The starting design is an 81-residue minibinder that lays its second and third helices against a putative nucleic acid-binding PIN domain protein from Archaea.

Target sequence: MTLYDSSFLIDYLHGEPAPVEYAETHATDQAKTIHLVSYEVYLGELHKSGEPDFDAVSAALDWVTVVNYQSGQTSRHAAELMARLHDAGTPLGTIDGYITAAAWEMNETLATRDADFDTPAVRDEIDVDLV

Starting design: MSPEAEAVLEKIFAKHPELRLAYEYFKGVYEDKLRKSGPDEAEKYFKNAVAALLFQFRHAARKYGADADILESIEELKELQ

Predicted structure:
Amino acid sequence: MTLYDSSFLIDYLHGEPAPVEYAETHATDQAKTIHLVSYEVYLGELHKSGEPDFDAVSAALDWVTVVNYQSGQTSRHAAELMARLHDAGTPLGTIDGYITAAAWEMNETLATRDADFDTPAVRDEIDVDLV
Amino acid sequence: MSPEAEAVLEKIFAKHPELRLAYEYFKGVYEDKLRKSGPDEAEKYFKNAVAALLFQFRHAARKYGADADILESIEELKELQ
């Protein structure tokens, strides 16, 4: 099963071939994301040139299930993870930390376009597919 | 997209109207690229957008079971590309 971040989903929506090929080769896997990622995707839609259309974006991503991820334990795990990454010299942004913690708690592979996740410290915590 | 491909798309959309919105998203990106980046960049996007649409159509077929009409329409659309 695969957890997708905003970098992946935005590039997928913009027709980048690698994310599209990855999604197709993993089509039998349950595809998930978290609400913070959806927020970033909609924010990107608002800032693209042209007319935003949230209903169209949601339809284009209907293959991804947005999961609730708000237990207090998730917040603690995200903070502890971020401390370990910071000590390793490879800190992540706040949302990326939550994405990593979510992938860890769900035992999901993180599919991403963002090389910030492609570090030994992050890969010690989760499986990462840098697409 | 050819008139034959559009007829196949309309069969799919009649059964799954949500897929029309997904199609309209990718079509809008194509039109924006054509307007801003010219026909060569728009054509590159078009090939990738068709792949994304076929992926979404296969996903819809899995979600609703192996619906023979959708699976047949997906195969027709692949052959028209």

On the binder's second helix, Leu21, Ala22, Tyr25 and Phe26 cover a patch formed by target Tyr12, Leu13, Ala56, Val57, Ala59 and Ala60. Its third helix runs from target Gly15 past Ala23 and Glu24 to Trp63, mixing nonpolar contacts with hydrogen bonds and salt bridges. All structures and outcomes here come from computation, not measurement. Each trial alters the parent, the best design so far.

Trial 1 swaps Phe55 to Val, and the binder is predicted to outbind the parent. Valine keeps the ring's contacts with target Ala23, Glu24 and Trp63 but gives up Ala27. Binder Gln81 gains a hydrogen bond to target Glu24, while binder Gln56 leaves Trp63. A compact side chain may let the third helix seat more comfortably. Val55 is kept.

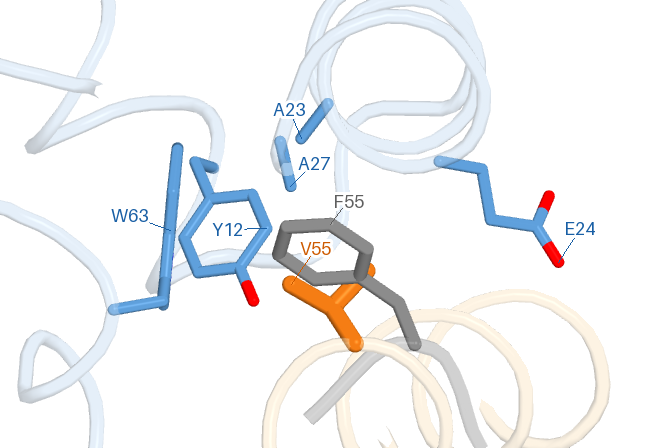
Phe55 to Val near target Ala23, Glu24 and Trp63, with the old side chain gray, the new one orange and target residues blue. Throughout, dashed lines are the polar contacts of just the one model drawn; a bond that most other predictions lack is treated as absent in the text.

Trial 2 pairs Met1 to Ser with Glu18 to Asn, and predicted binding improves. Neither residue at position 1 holds a steady contact, and Asn18 drops the glutamate's faint touch on target Ala59. Binder Lys36 picks up a hydrogen bond to target Ser49. These contacts explain little, and neither swap can be credited alone. Both carry forward.

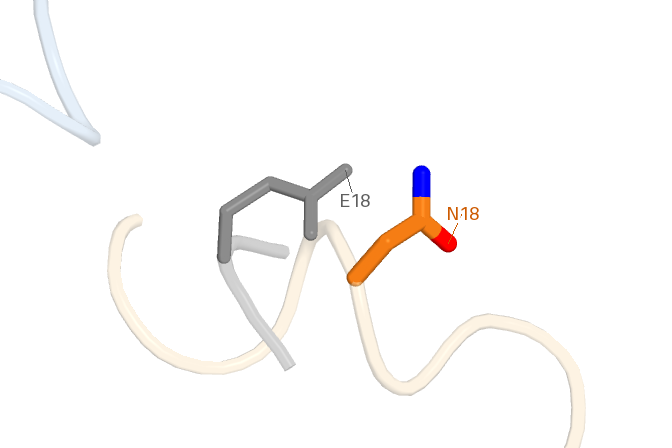
Glu18 to Asn, with no target residue close enough to draw.

In trial 3, the Val55 to Phe variant trails the parent in modelled binding. The ring adds target Tyr12 and Ala27 to valine's partners, but binder Ala52 loses a backbone hydrogen bond to Tyr12, and binder Arg62 its bond to the Ala27 backbone. The extra bulk seems to come at its neighbors' expense.

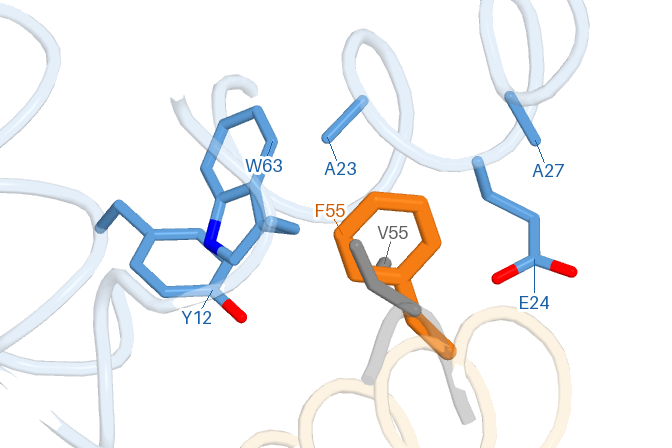
Val55 to Phe among target Tyr12, Ala23, Glu24, Ala27 and Trp63.

Trial 4, Asn48 to Asp, is a probable impairment by prediction. Aspartate still lies against target Gly15 and Pro17 but loses the hydrogen bond to the Gly15 backbone. The likely reason is that an amide can donate to a backbone carbonyl and a carboxylate cannot.

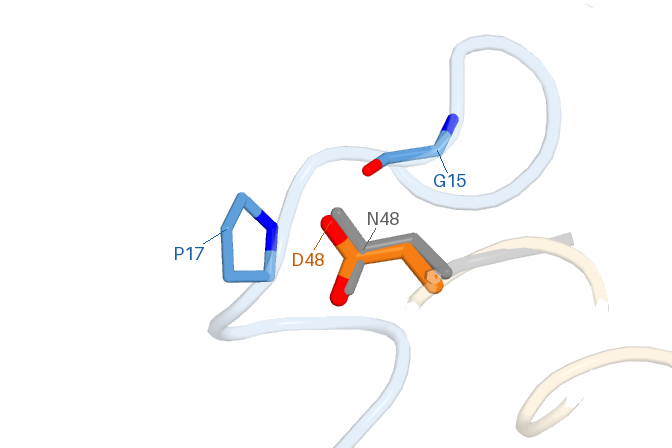
Asn48 to Asp beside target Gly15 and Pro17.

With Leu21 to Gln in trial 5, the binder is expected to underperform the parent. Both side chains rest on target Asp55, Ala56 and Ala59, so the difference is probably chemical: alanine methyl groups offer a polar amide nothing in return for the water it sheds.

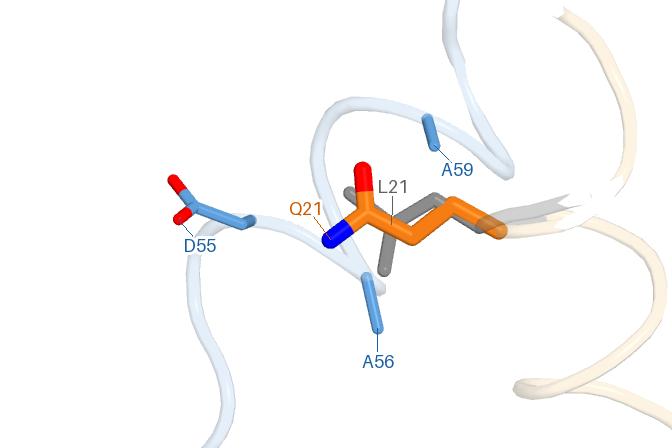
Leu21 to Gln against target Asp55, Ala56 and Ala59.

Predicted binding falls after Leu54 to Asn in trial 6. Either residue only grazes target Glu24, yet binder Lys36 and Arg62 lose their hydrogen bonds to target Ser49 and Ala27. The effect may be indirect, with leucine supporting the binder's own third helix.

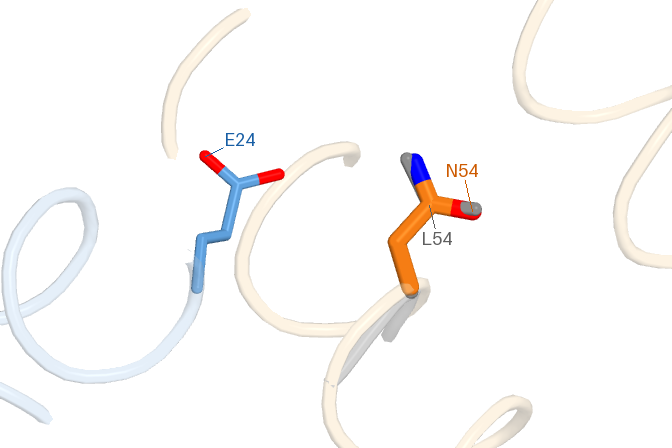
Leu54 to Asn near target Glu24.

In trial 7, modelled binding by the Arg62 to Lys variant resembles the parent's. Arginine contacts target Ala27 and hydrogen-bonds to its backbone, and lysine does the same at Thr28. This target loop apparently accepts either long, positively charged donor. The parent keeps Arg62.

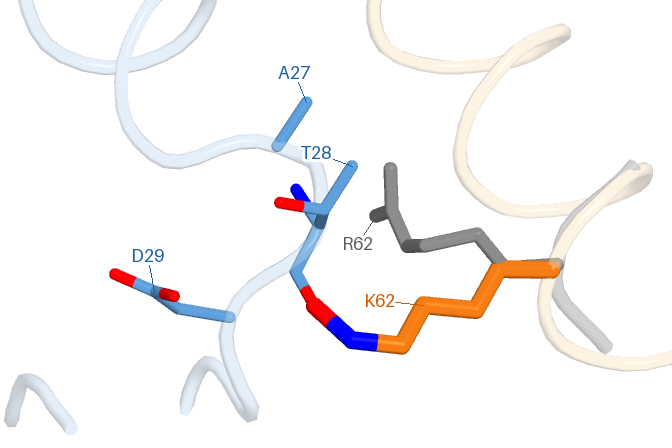
Arg62 to Lys beside target Ala27, Thr28 and Asp29.

Trial 8, Leu54 to Met, comes out as a predicted setback. The marginal contact with target Glu24 persists, and binder Phe26 and Ala52 even gain contacts with target Tyr12 and Val20. None of this explains the result, though hydrophobicity alone seems insufficient at position 54.

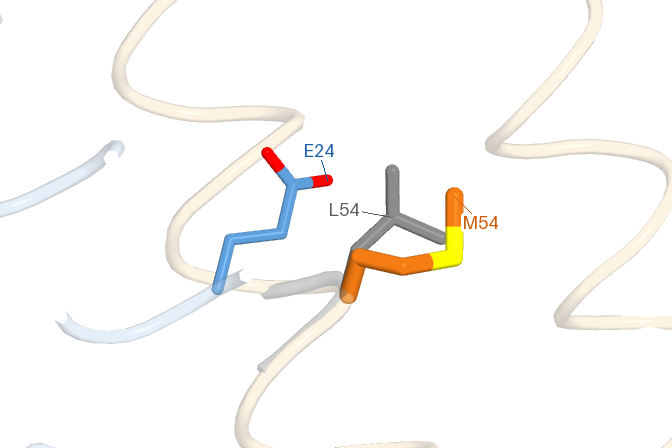
Leu54 to Met near target Glu24.

With Asp32 to Leu in trial 9, the binder is predicted to fall behind the parent. Aspartate brushes target Ser49, whereas leucine finds no steady partner. Binder Gln56 gains a hydrogen bond to the target Trp63 backbone, and binder Leu21 loses target Asp55. The swap plausibly leaves a greasy side chain exposed for no return.

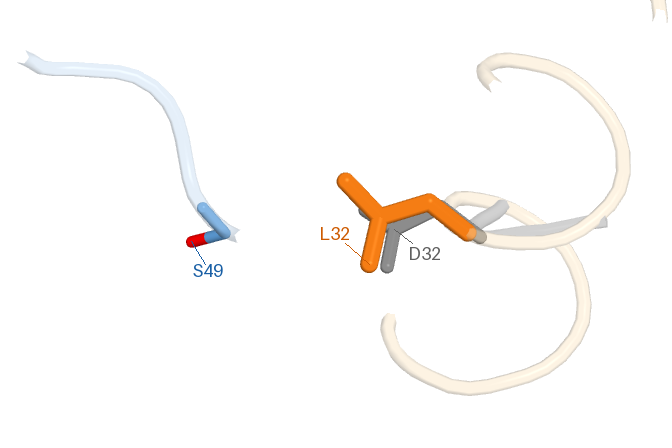
Asp32 to Leu near target Ser49.

After Tyr25 to Val in trial 10, computed binding improves. Valine retains target Leu13, Ala56 and Ala60 and releases Val57. Binder Ala22 now reaches target Ala60, and binder Phe26 moves from Ala60 to target Tyr12 and Gly15. Binder Lys36 and Tyr45 lose their links to target Ser49 and His14. The smaller side chain may let the second helix settle into a better fit. Val25 joins the parent.

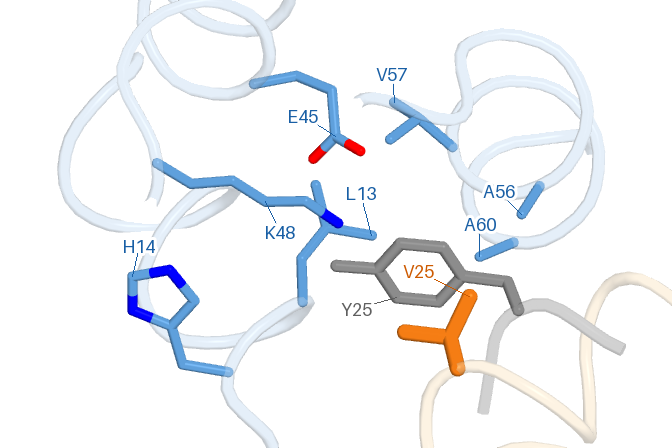
Tyr25 to Val, with target residues including Leu13, Ala56, Val57 and Ala60.

Trial 11 combines Gln56 to Lys with Gln81 to Thr, and the variant lags the parent in predicted binding. Glutamine 56 hydrogen-bonds to the backbone of target Ala59 and Ala60. Lysine keeps the Ala59 bond and trades the other for a salt bridge with target Asp62, while Thr81 loses a slight contact with target Glu24. The lost backbone bond could matter, but the swaps cannot be separated.

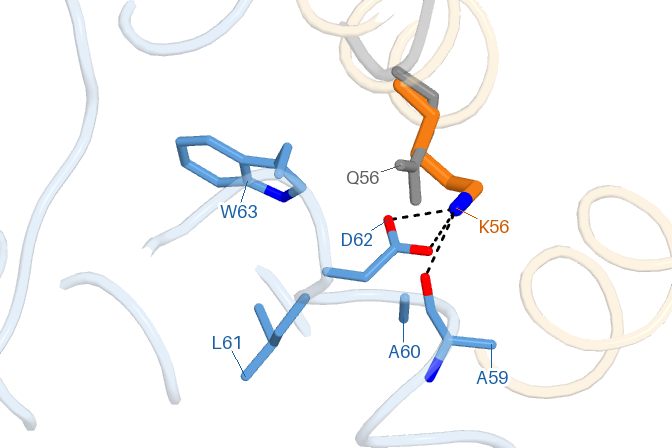
Gln56 to Lys beside target Ala59, Ala60 and Asp62.

Trial 12 tries Val55 to Phe on the current parent, and the prediction is for weaker binding. The ring again adds target Tyr12 and Ala27. This time binder Gln56 loses its bond to the target Ala59 backbone, binder Leu54 leaves target Glu24, and other third-helix contacts shuffle. Crowding remains a reasonable reading.

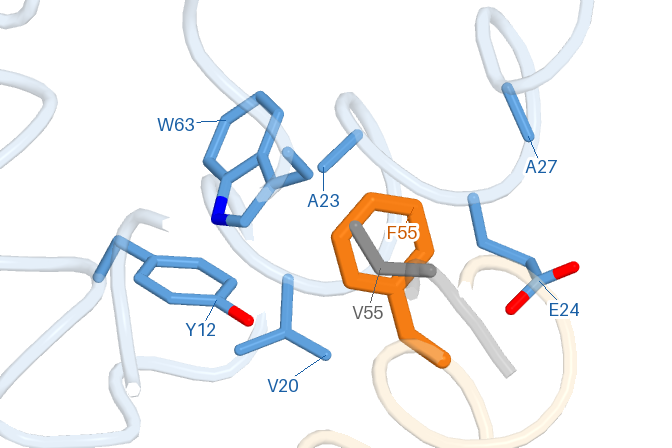
Val55 to Phe amid target Tyr12, Val20, Ala23, Glu24, Ala27 and Trp63.

With Phe26 to Ile and Leu54 to Tyr in trial 13, the binder is predicted to do far worse than the parent. In the parent, Phe26 lies against target Tyr12 and Gly15, and Leu54 against Glu24. The variant cannot be placed reliably, so its contacts are unknown. Losing one ring, adding the other, or both could be responsible.

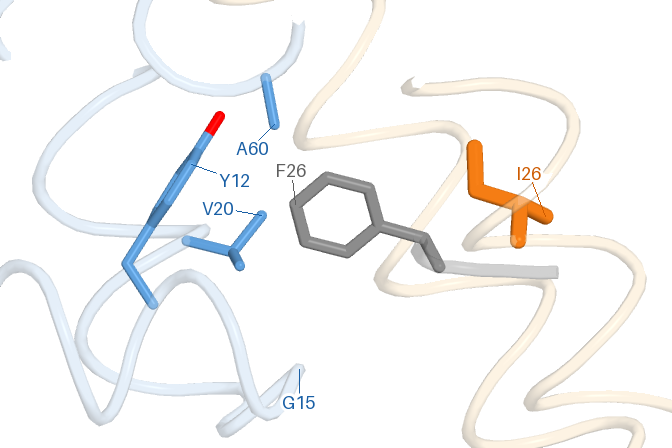
Phe26 to Ile, laid onto the parent's pose near target Tyr12, Gly15, Val20 and Ala60.

Expected binding drops sharply after Gln56 to Glu in trial 14, and no trustworthy binding arrangement emerges. Glutamate has nearly glutamine's shape but cannot donate hydrogen bonds to the backbone of target Ala59 and Ala60. It would also put a negative charge near target Asp62, which may compound the loss.

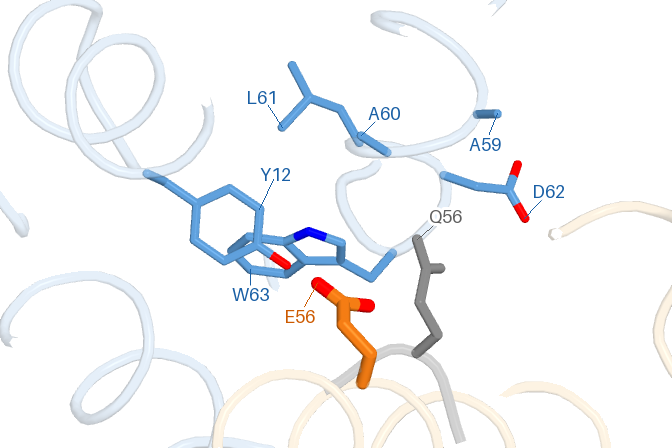
Gln56 to Glu, laid onto the parent's pose near target Ala59, Ala60 and Asp62.

In trial 15, the Arg62 to Ile variant falls short of the parent in modelled binding. Arginine now stretches along target Thr28, Asp29 and Gln30, hydrogen-bonding to the backbone of Ala27 and Asp29. Isoleucine touches only Thr28, and new bonds from binder His59 to the backbone of target Ala23 and Asp29 apparently do not compensate. Given lysine's showing, reach and a donor group seem to be what count.

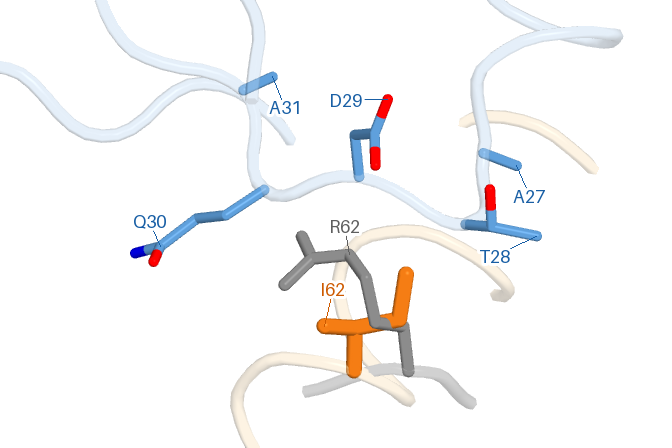
Arg62 to Ile along the target loop from Ala27 to Ala31.

Trial 16, Val55 to Phe with His59 to Tyr, is a large predicted impairment. Phe55 again spreads onto target Tyr12 and Ala27. Unlike histidine, Tyr59 misses Ala27, but it keeps target Trp63 and meets Asp62, bonding to its backbone. Binder Asn48 loses its bond to target Gly15. Phe55 alone cost less, so tyrosine probably adds to the crowding, though it is never tested by itself.

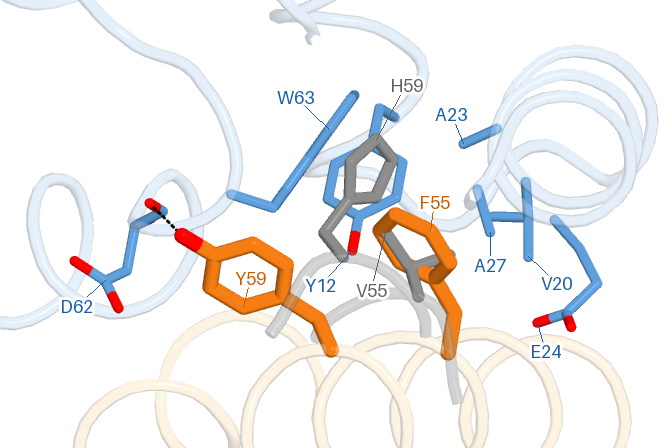
Val55 to Phe and His59 to Tyr, near target Tyr12, Ala27, Asp62 and Trp63.

The best design overall comes from trial 10 and carries Met1 to Ser, Glu18 to Asn, Tyr25 to Val and Phe55 to Val. It is predicted to bind far better than the start, through a confidently modelled interface.

Final design: SSPEAEAVLEKIFAKHPNLRLAYEVFKGVYEDKLRKSGPDEAEKYFKNAVAALLVQFRHAARKYGADADILESIEELKELQ

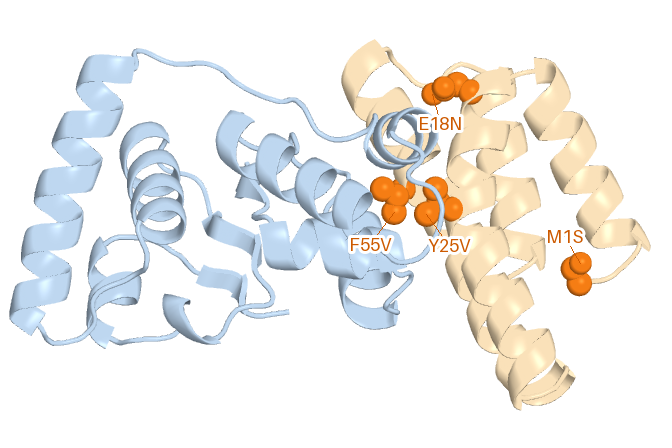
The final complex, with the target pale blue, the binder pale orange and side chains that differ from the start as orange spheres.

Against this target, the predictions favor modest nonpolar side chains surrounded by well-placed hydrogen-bond donors. Valine beats the aromatic residue at binder position 25, facing target Leu13, Ala56 and Ala60, and at 55, facing target Ala23, Glu24 and Trp63. Position 21 prefers leucine to glutamine over the target's alanines, and 54 does best as leucine for less obvious reasons. The target's backbone is best served by amides at binder 48 and 56 and a long basic side chain at 62. Binder Ala22, Phe26, His59 and Arg58, which forms a salt bridge with target Glu24, complete the interface, though no trial isolates them.

The predictions argue against acids at binder 48 and especially 56, phenylalanine at 55, isoleucine at 62 and leucine at the peripheral position 32. Above all, they favor fit over bulk: a side chain that touches more of this target can still disturb the hydrogen bonds around it.